Mutating a helical minibinder against a Chloroflexota ester cyclase

The starting design is a 74-residue minibinder that lays two helices against an ester cyclase from Chloroflexota. The structures and the changes in binding all come from a computational model that judges predicted interfaces; nothing is measured.

Target: MWEKNNVSRKNKANQRRVFEEAFNKGNLTVIPELFAPDYVFYTPLGIEAKGPEGFTQMVAMTRTALPDVHITLDDMFAEANKVATRFTLTGTFKGEYMGMTPTGKKVKVTGIVITRWAGGKEVEAWESLDTFSFYQQMGVKPPA

Starting design: SESESESEEEREERRRKRRAARSLIRALKRLIRRLERELRRAKKRGGGSKIEISGLKSLIRGSKIGAREVQAAL

The two are predicted to dock like this:
């Protein structure tokens, strides 16, 4: 039995806990348990969050905007110290988000995130989400 | 009714989780103070962009909600 298989399996299970507990259930206490102090979350636009506090901010903002947020884990793969997750996010835009007034519209968007794990903690993430489609489905157009 | 005892291992794990949660709350409070300074600077620039000010307010609110929710779980 390879020790790397056990570590990869644990990282995958912990990544599932992040989605299920923090996003789907709103249990934010998993964040200080599972996130490294030097955590960085990247998107194609750059760094979106730093540290467990940045991730907490992001989750709280998401749940405020979409109180019924739900993330479905469509695929998960673990290799070495990384987990790749393909997910579908659903919700209803009922709370203010980044100054945008809620429209009551439903959203369903897909994304992929790759996370790097060390010592049982998430240290880095890279996410690609269809942000343009997300805003379109929310029914929000920026002022000119 | 049943009486249940907590093992020392369970007590230590609970103490560890509480310490980590308190550390996160302190980090969130530092983040809020930094964002509040940025908001004040944006307002002083003669009404920094509406998007910038609204974005900073949203980030501050999210951090406050996050800190409150972590605190409530202690």
């Amino acid at each position: 039995m390879w020790e790397k298989n056990n570590v990869s399996r644990k990282n995958k299970a912990n990544q599932r806990r992040v989605f299920e507990e923090a996003f789907n259930k709103g249990n934010l206490t998993v964040i200080p348990e599972l996130f490294a102090p030097d955590y960085v979350f990247y998107t194609p636009l750059g760094i979106e969050a730093k540290g467990p506090e940045g991730f907490t901010q992001m989750v709280a903002m998401t749940r405020t905007a979409l109180p019924d947020v739900h993330i479905t884990l469509d695929d998960m793969f673990a290799e070495a110290n990384k987990v790749a997750t393909r997910f579908t996010l659903t919700g209803t835009f009922k709370g203010e988000y980044m100054g945008m007034t809620p429209t009551g519209k439903k959203v369903k968007v897909t994304g992929i995130v790759i996370t790097r794990w060390a010592g049982g903690k998430e240290v880095e993430a890279w996410e690609s989400l269809d942000t343009f489609s997300f805003y379109q489905q929310m029914g929000v157009k920026p002022p000119a | 009714s049943e009486s249940e005892s907590e093992s020392e291992e369970e007590r230590e794990e609970r103490r560890r989780k509480r310490r980590a949660a308190r550390s996160l709350i302190r980090a969130l409070k530092r983040l809020i103070r930094r964002l509040e300074r940025e908001l004040r600077r944006a307002k002083k620039r003669g009404g920094g962009s509406k998007i910038e000010i609204s974005g900073l307010k949203s980030l501050i609110r999210g951090s406050k909600i996050g800190a409150r929710e972590v605190q409530a779980a202690l």

On the binder's first helix, Ala20, Leu24, Ala27, Leu28 and Leu31 cover a helical surface formed by target Ile31, Pro32, Pro52, Glu53 and Thr56. On the second, Ser58, Leu59, Arg61 and Ser63 engage target Gln57 and Met61 and the loop carrying Glu96 and Met98. Further along, binder Ile65 meets target Ala60, and binder Glu69 meets target Leu28.

Q: Would S58W make the binder better?

A: Probably not; it looks worse. Binder Ser58 rests against target Met98 and hydrogen bonds to its backbone. Tryptophan removes the hydroxyl and puts a large ring beside that loop, which likely costs the bond and crowds the site. The variant has no reliable predicted pose, so its contacts are unknown.

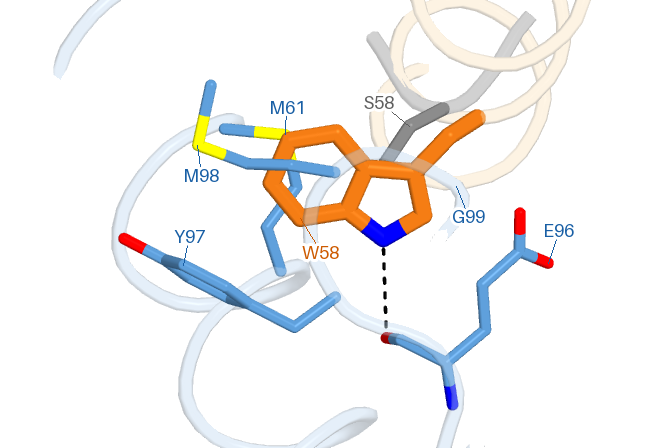
S58W, with the old side chain in gray, the new one in orange, and target Met61, Glu96, Tyr97, Met98 and Gly99 in blue. In every panel, a dashed line is a polar contact in that particular model; a bond that most other predictions lack is treated as absent in the text.

Q: Would the L31S variant be a stronger or a weaker candidate for binding the target?

A: Weaker, the model predicts. Binder Leu31 lies against target Glu53, whose side chain offers a nonpolar stretch before its charged tip. Serine is probably too short and polar to cover it, and the binder can no longer be placed with confidence.

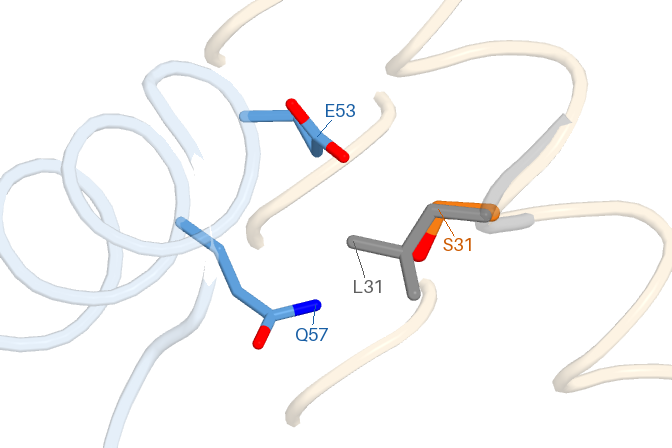
L31S beside target Glu53 and Gln57.

Q: Where does the K17N variant land relative to the best design so far?

A: Far below it in the prediction, with no dependable pose. Lys17, on the binder's first helix, only grazes target Glu33, so contacts hardly explain the drop. Lysine may attract that acidic side chain from a distance, and asparagine is also a poorer helix former.

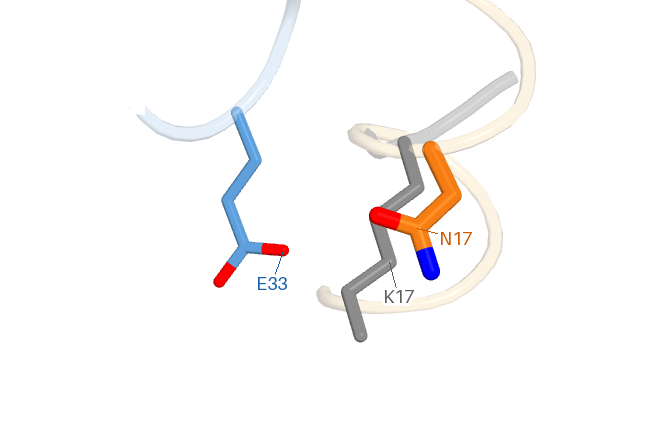
K17N laid onto the earlier design's pose, near target Glu33.

Q: Does G62A compromise binding?

A: Yes, predicted binding is badly compromised. Gly62, on the binder's second helix, lightly brushes target Gln57, Ala60 and Met61. With alanine, no convincing arrangement emerges. Alanine usually stabilizes a helix, so the likely trouble is space: even a methyl group may hold the two surfaces apart.

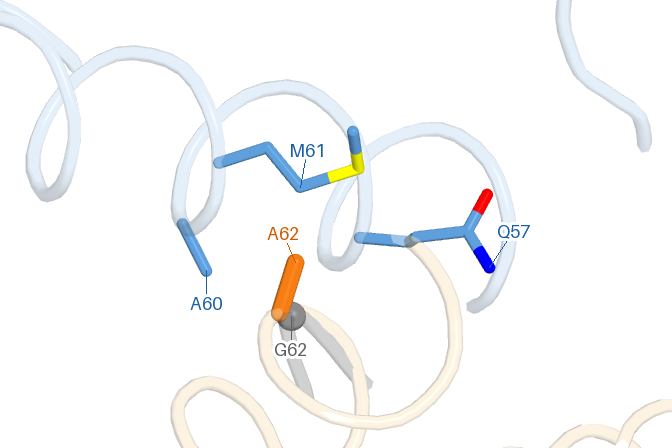
G62A overlaid on the earlier design's pose, with target Gln57, Ala60 and Met61.

Q: Would L31H improve the binder?

A: Probably not; it looks far worse. Histidine replaces the binder leucine that leans on target Glu53, and the pose becomes uncertain. Since both a small hydroxyl and a polar ring fare poorly here, the position seems to need leucine's shape or its nonpolar character.

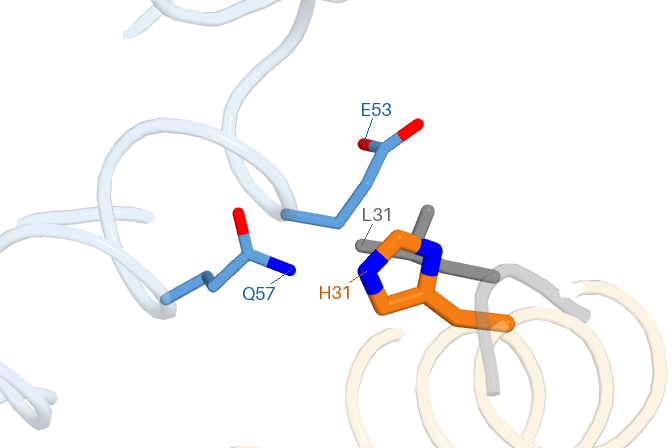
L31H laid onto the earlier design's pose, beside target Glu53 and Gln57.

Q: Is the L59I variant a stronger or a weaker candidate?

A: Much weaker, by the computation. Binder Leu59 nestles among target Gln57, Met61 and Met98, while its backbone hydrogen bonds to Gln57. The variant has no trustworthy pose. Isoleucine is just as large and hydrophobic, but it branches next to the backbone, which may put bulk where there is no room.

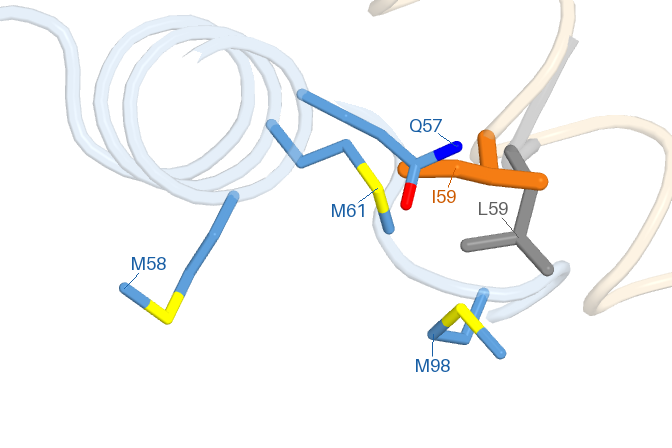
L59I on the earlier design's pose, among target Gln57, Met58, Met61 and Met98.

Q: Where does E69A land against the best design so far?

A: Above it, the model says, and the mutation is carried forward. Binder Glu69 touches target Leu28, and alanine keeps that contact. The gain plausibly comes from removing a charge beside a hydrophobic side chain, perhaps helped by alanine's preference for helices.

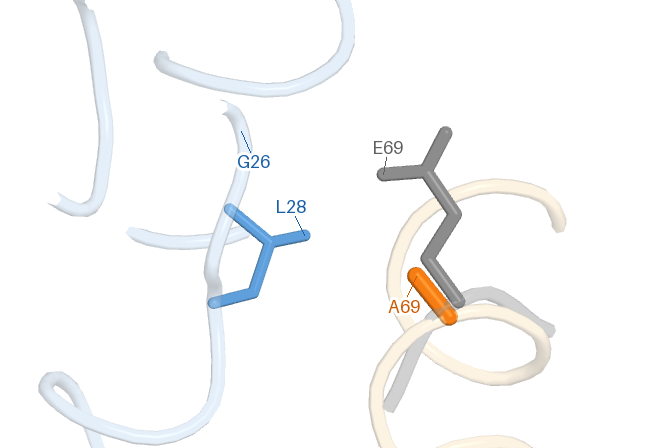
E69A near target Gly26 and Leu28.

Q: Does L24A compromise binding?

A: Yes, it is predicted to do so severely. Binder Leu24 reaches from the first helix to target Ile31, Pro32, Pro52 and Glu53, bridging two helical segments. Alanine probably leaves a hollow in this largely nonpolar patch, and the model cannot settle on a placement.

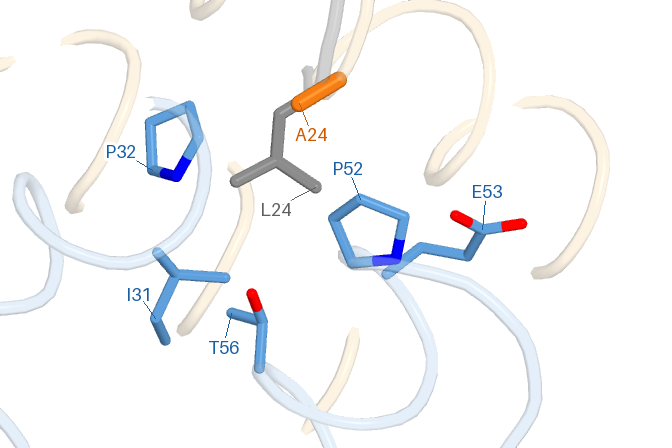
L24A on the earlier design's pose, with target Ile31, Pro32, Pro52, Glu53 and Thr56.

Q: Would L28H make the binder better?

A: Probably not; the prediction is far worse. Binder Leu28, one turn along from Leu24, sits against target Glu53 and Thr56. The histidine variant lacks a credible pose. Although both target partners are polar, leucine presumably covers their carbon atoms in a way that a flat, polar ring cannot.

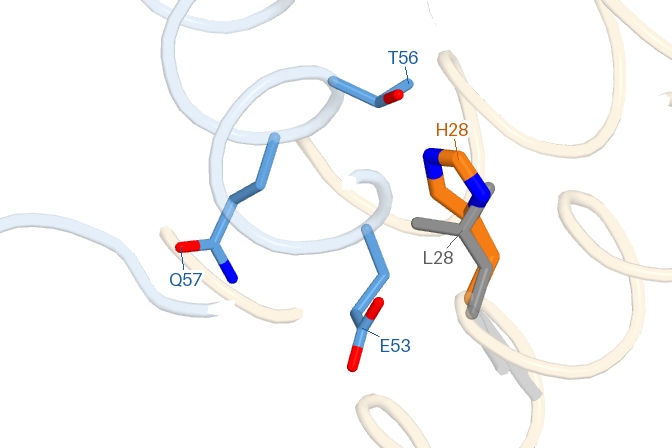
L28H overlaid on the earlier design's pose, near target Glu53, Thr56 and Gln57.

Q: Would the L59M variant be a stronger or a weaker candidate?

A: Stronger, according to the model, so it joins E69A in the best design so far. Binder Met59 keeps the backbone hydrogen bond to target Gln57 and still presses on Gln57 and Met61, but loses leucine's contact with target Met98. Its flexible, unbranched chain may simply fit more comfortably, which also agrees with the isoleucine result.

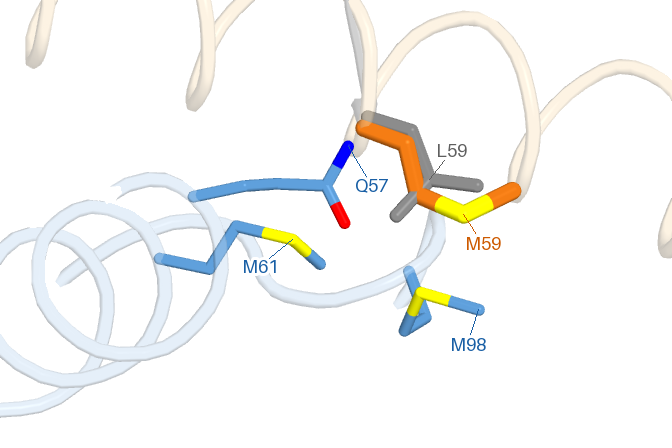
L59M with target Gln57, Met61 and Met98.

Q: Where does L31Y stand relative to the best design so far?

A: Far below it, as computed. Binder Leu31 now contacts target Gln57 as well as Glu53, whereas tyrosine leaves the placement in doubt. Its long, rigid ring may not fit against them. Serine, histidine and tyrosine could all offer hydrogen bonds, yet none matches the aliphatic leucine.

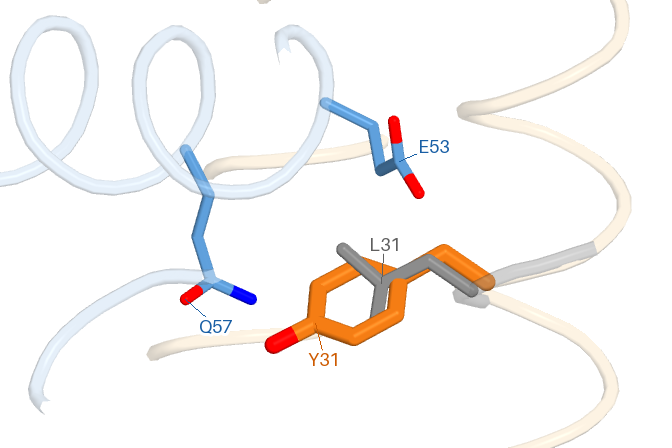
L31Y on the earlier design's pose, beside target Glu53 and Gln57.

Q: Does I65Y compromise binding?

A: Yes, the expected loss is large. On the second helix, binder Ile65 makes a compact hydrophobic contact with target Ala60. Tyrosine may be too bulky for so close an approach, though the variant gives no firm pose in which to check this.

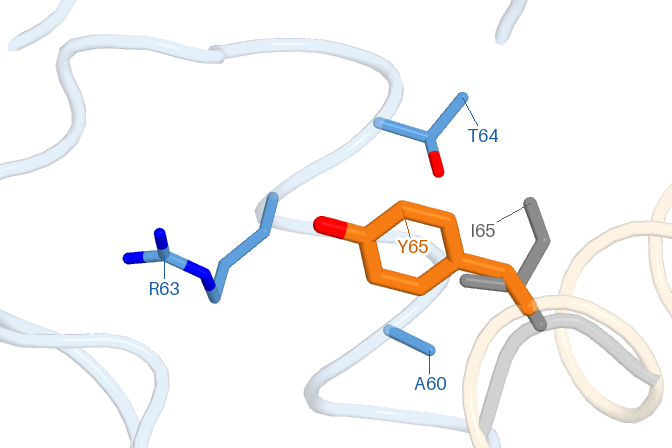
I65Y near target Ala60, Arg63 and Thr64.

Q: Would V70F give a better binder?

A: Probably not; it looks far worse. Binder Val70 only skims target Leu28. With phenylalanine the modelled pose changes, and the ring lies against target Phe77, Glu79, Lys82, Val83 and Ala84. An exposed aromatic group may favor a competing patch, so more contacts at one residue need not mean a better design.

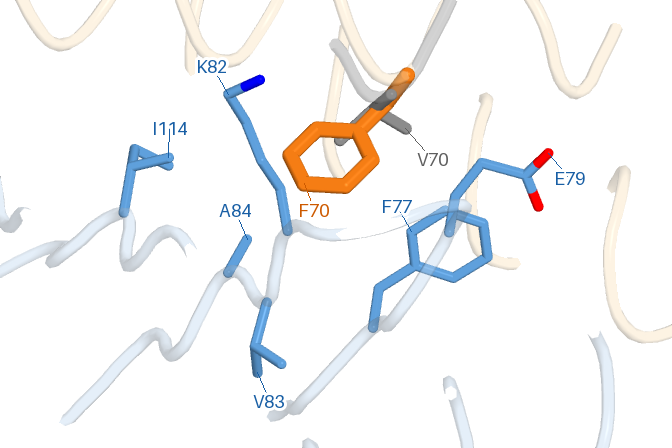
V70F with the old binder laid onto the new pose, by target Phe77, Glu79, Lys82, Val83, Ala84 and Ile114.

Q: Is the E38Q variant a stronger or a weaker candidate?

A: Neither; it is predicted to be about equivalent, and it is not kept. Binder position 38, on the first helix, makes no lasting target contact as either glutamate or glutamine. Removing this charge appears to matter little.

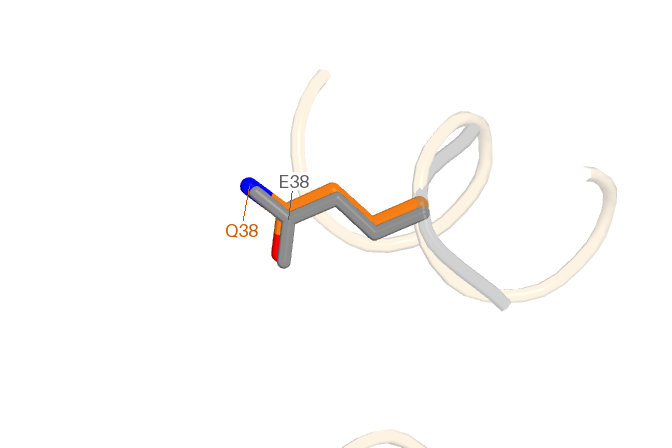
E38Q, with no target residue close enough to be drawn.

Q: Where does A21L land relative to the best design so far?

A: Roughly on par in the model, so alanine stays. Binder Ala21 scarcely reaches target Pro32, while leucine contacts both Thr29 and Pro32. Elsewhere, binder Val70 gains a contact with target Leu28, but binder Ile65 and Ala69 lose theirs with target Ala60 and Leu28, respectively. The gains and losses seem to cancel.

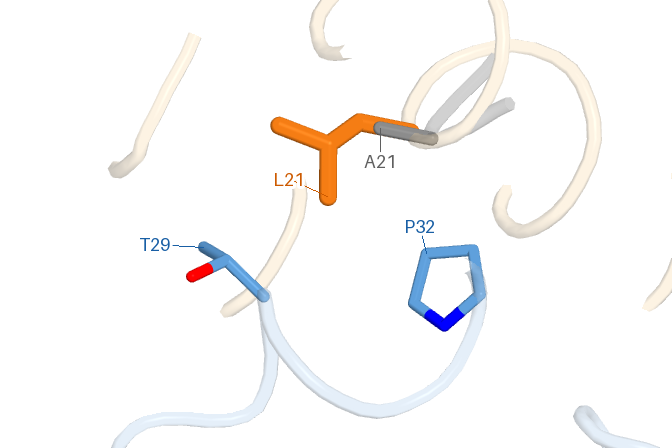
A21L beside target Thr29 and Pro32.

Q: Does G55Q compromise binding?

A: It doesn't; it strengthens predicted binding, and is kept alongside L59M and E69A. Gly55, on the binder's second helix, makes only glancing contact with target Met98, whereas glutamine is long enough to lie against it. That added packing may explain the gain, and replacing glycine may also steady the helix.

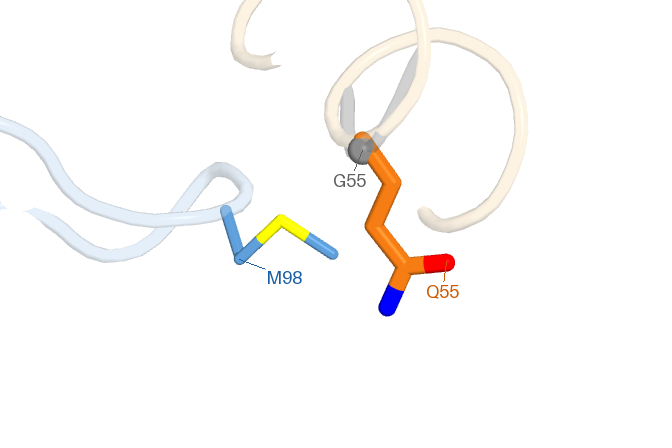
G55Q beside target Met98.

Q: Would Q55A make the binder better?

A: Probably not; it looks far worse, and glutamine stays. Alanine shortens the binder side chain that meets target Met98, and no reliable pose remains. This suggests that helix stabilization alone is not glutamine's contribution. Lost packing does not fully explain the drop, however, since earlier designs hold their pose with glycine here.

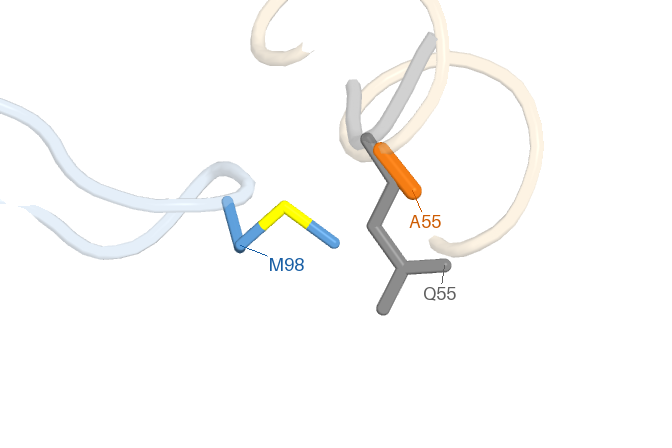
Q55A laid onto the earlier design's pose, near target Met98.

The best design overall is G55Q/L59M/E69A. It is predicted to be far better than the start, with a confidently modelled interface.

Final design: SESESESEEEREERRRKRRAARSLIRALKRLIRRLERELRRAKKRGGGSKIEISQLKSMIRGSKIGARAVQAAL

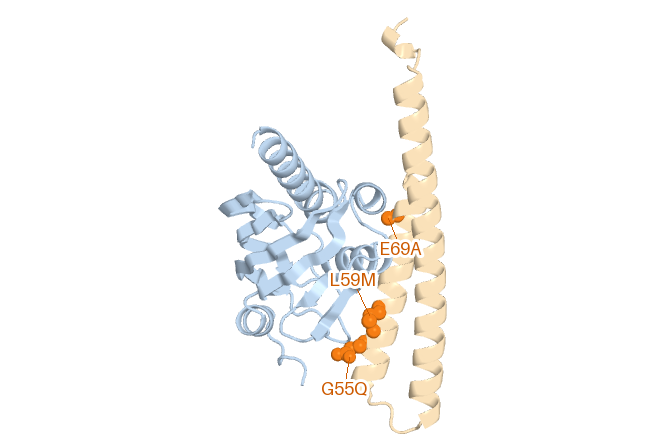
The final complex, with the target pale blue, the binder pale orange, and the G55Q/L59M/E69A side chains as orange spheres.

So what does this target want from a binder? On the binder's first helix, the predictions favor leucines at 24, 28 and 31, covering the target from Ile31 and Pro32 across to Pro52, Glu53 and Thr56. They also prefer lysine to asparagine at binder position 17, near target Glu33. Binder Glu13 lies close to that same negative charge, a possible repulsion that no variant tests.

On the second helix, they favor Gln55 and a small, hydrogen-bonding Ser58 against target Met98, an unbranched Met59 against target Gln57 and Met61, and glycine at 62. Compact nonpolar side chains suit binder positions 65 and 69, with isoleucine on target Ala60 and alanine on target Leu28. In the final model, binder Ser58 also hydrogen bonds to target Glu96, binder Arg61 forms a salt bridge with that residue, and binder Ser63 hydrogen bonds to target Gln57, though positions 61 and 63 are never varied.

The predictions argue against shrinking the binder's leucines at 24 and 31, putting polar rings at 28 or 31, branching next to the backbone at 59, adding even a methyl group at 62, trimming 55 to alanine, and placing large aromatic side chains at 58, 65 or 70.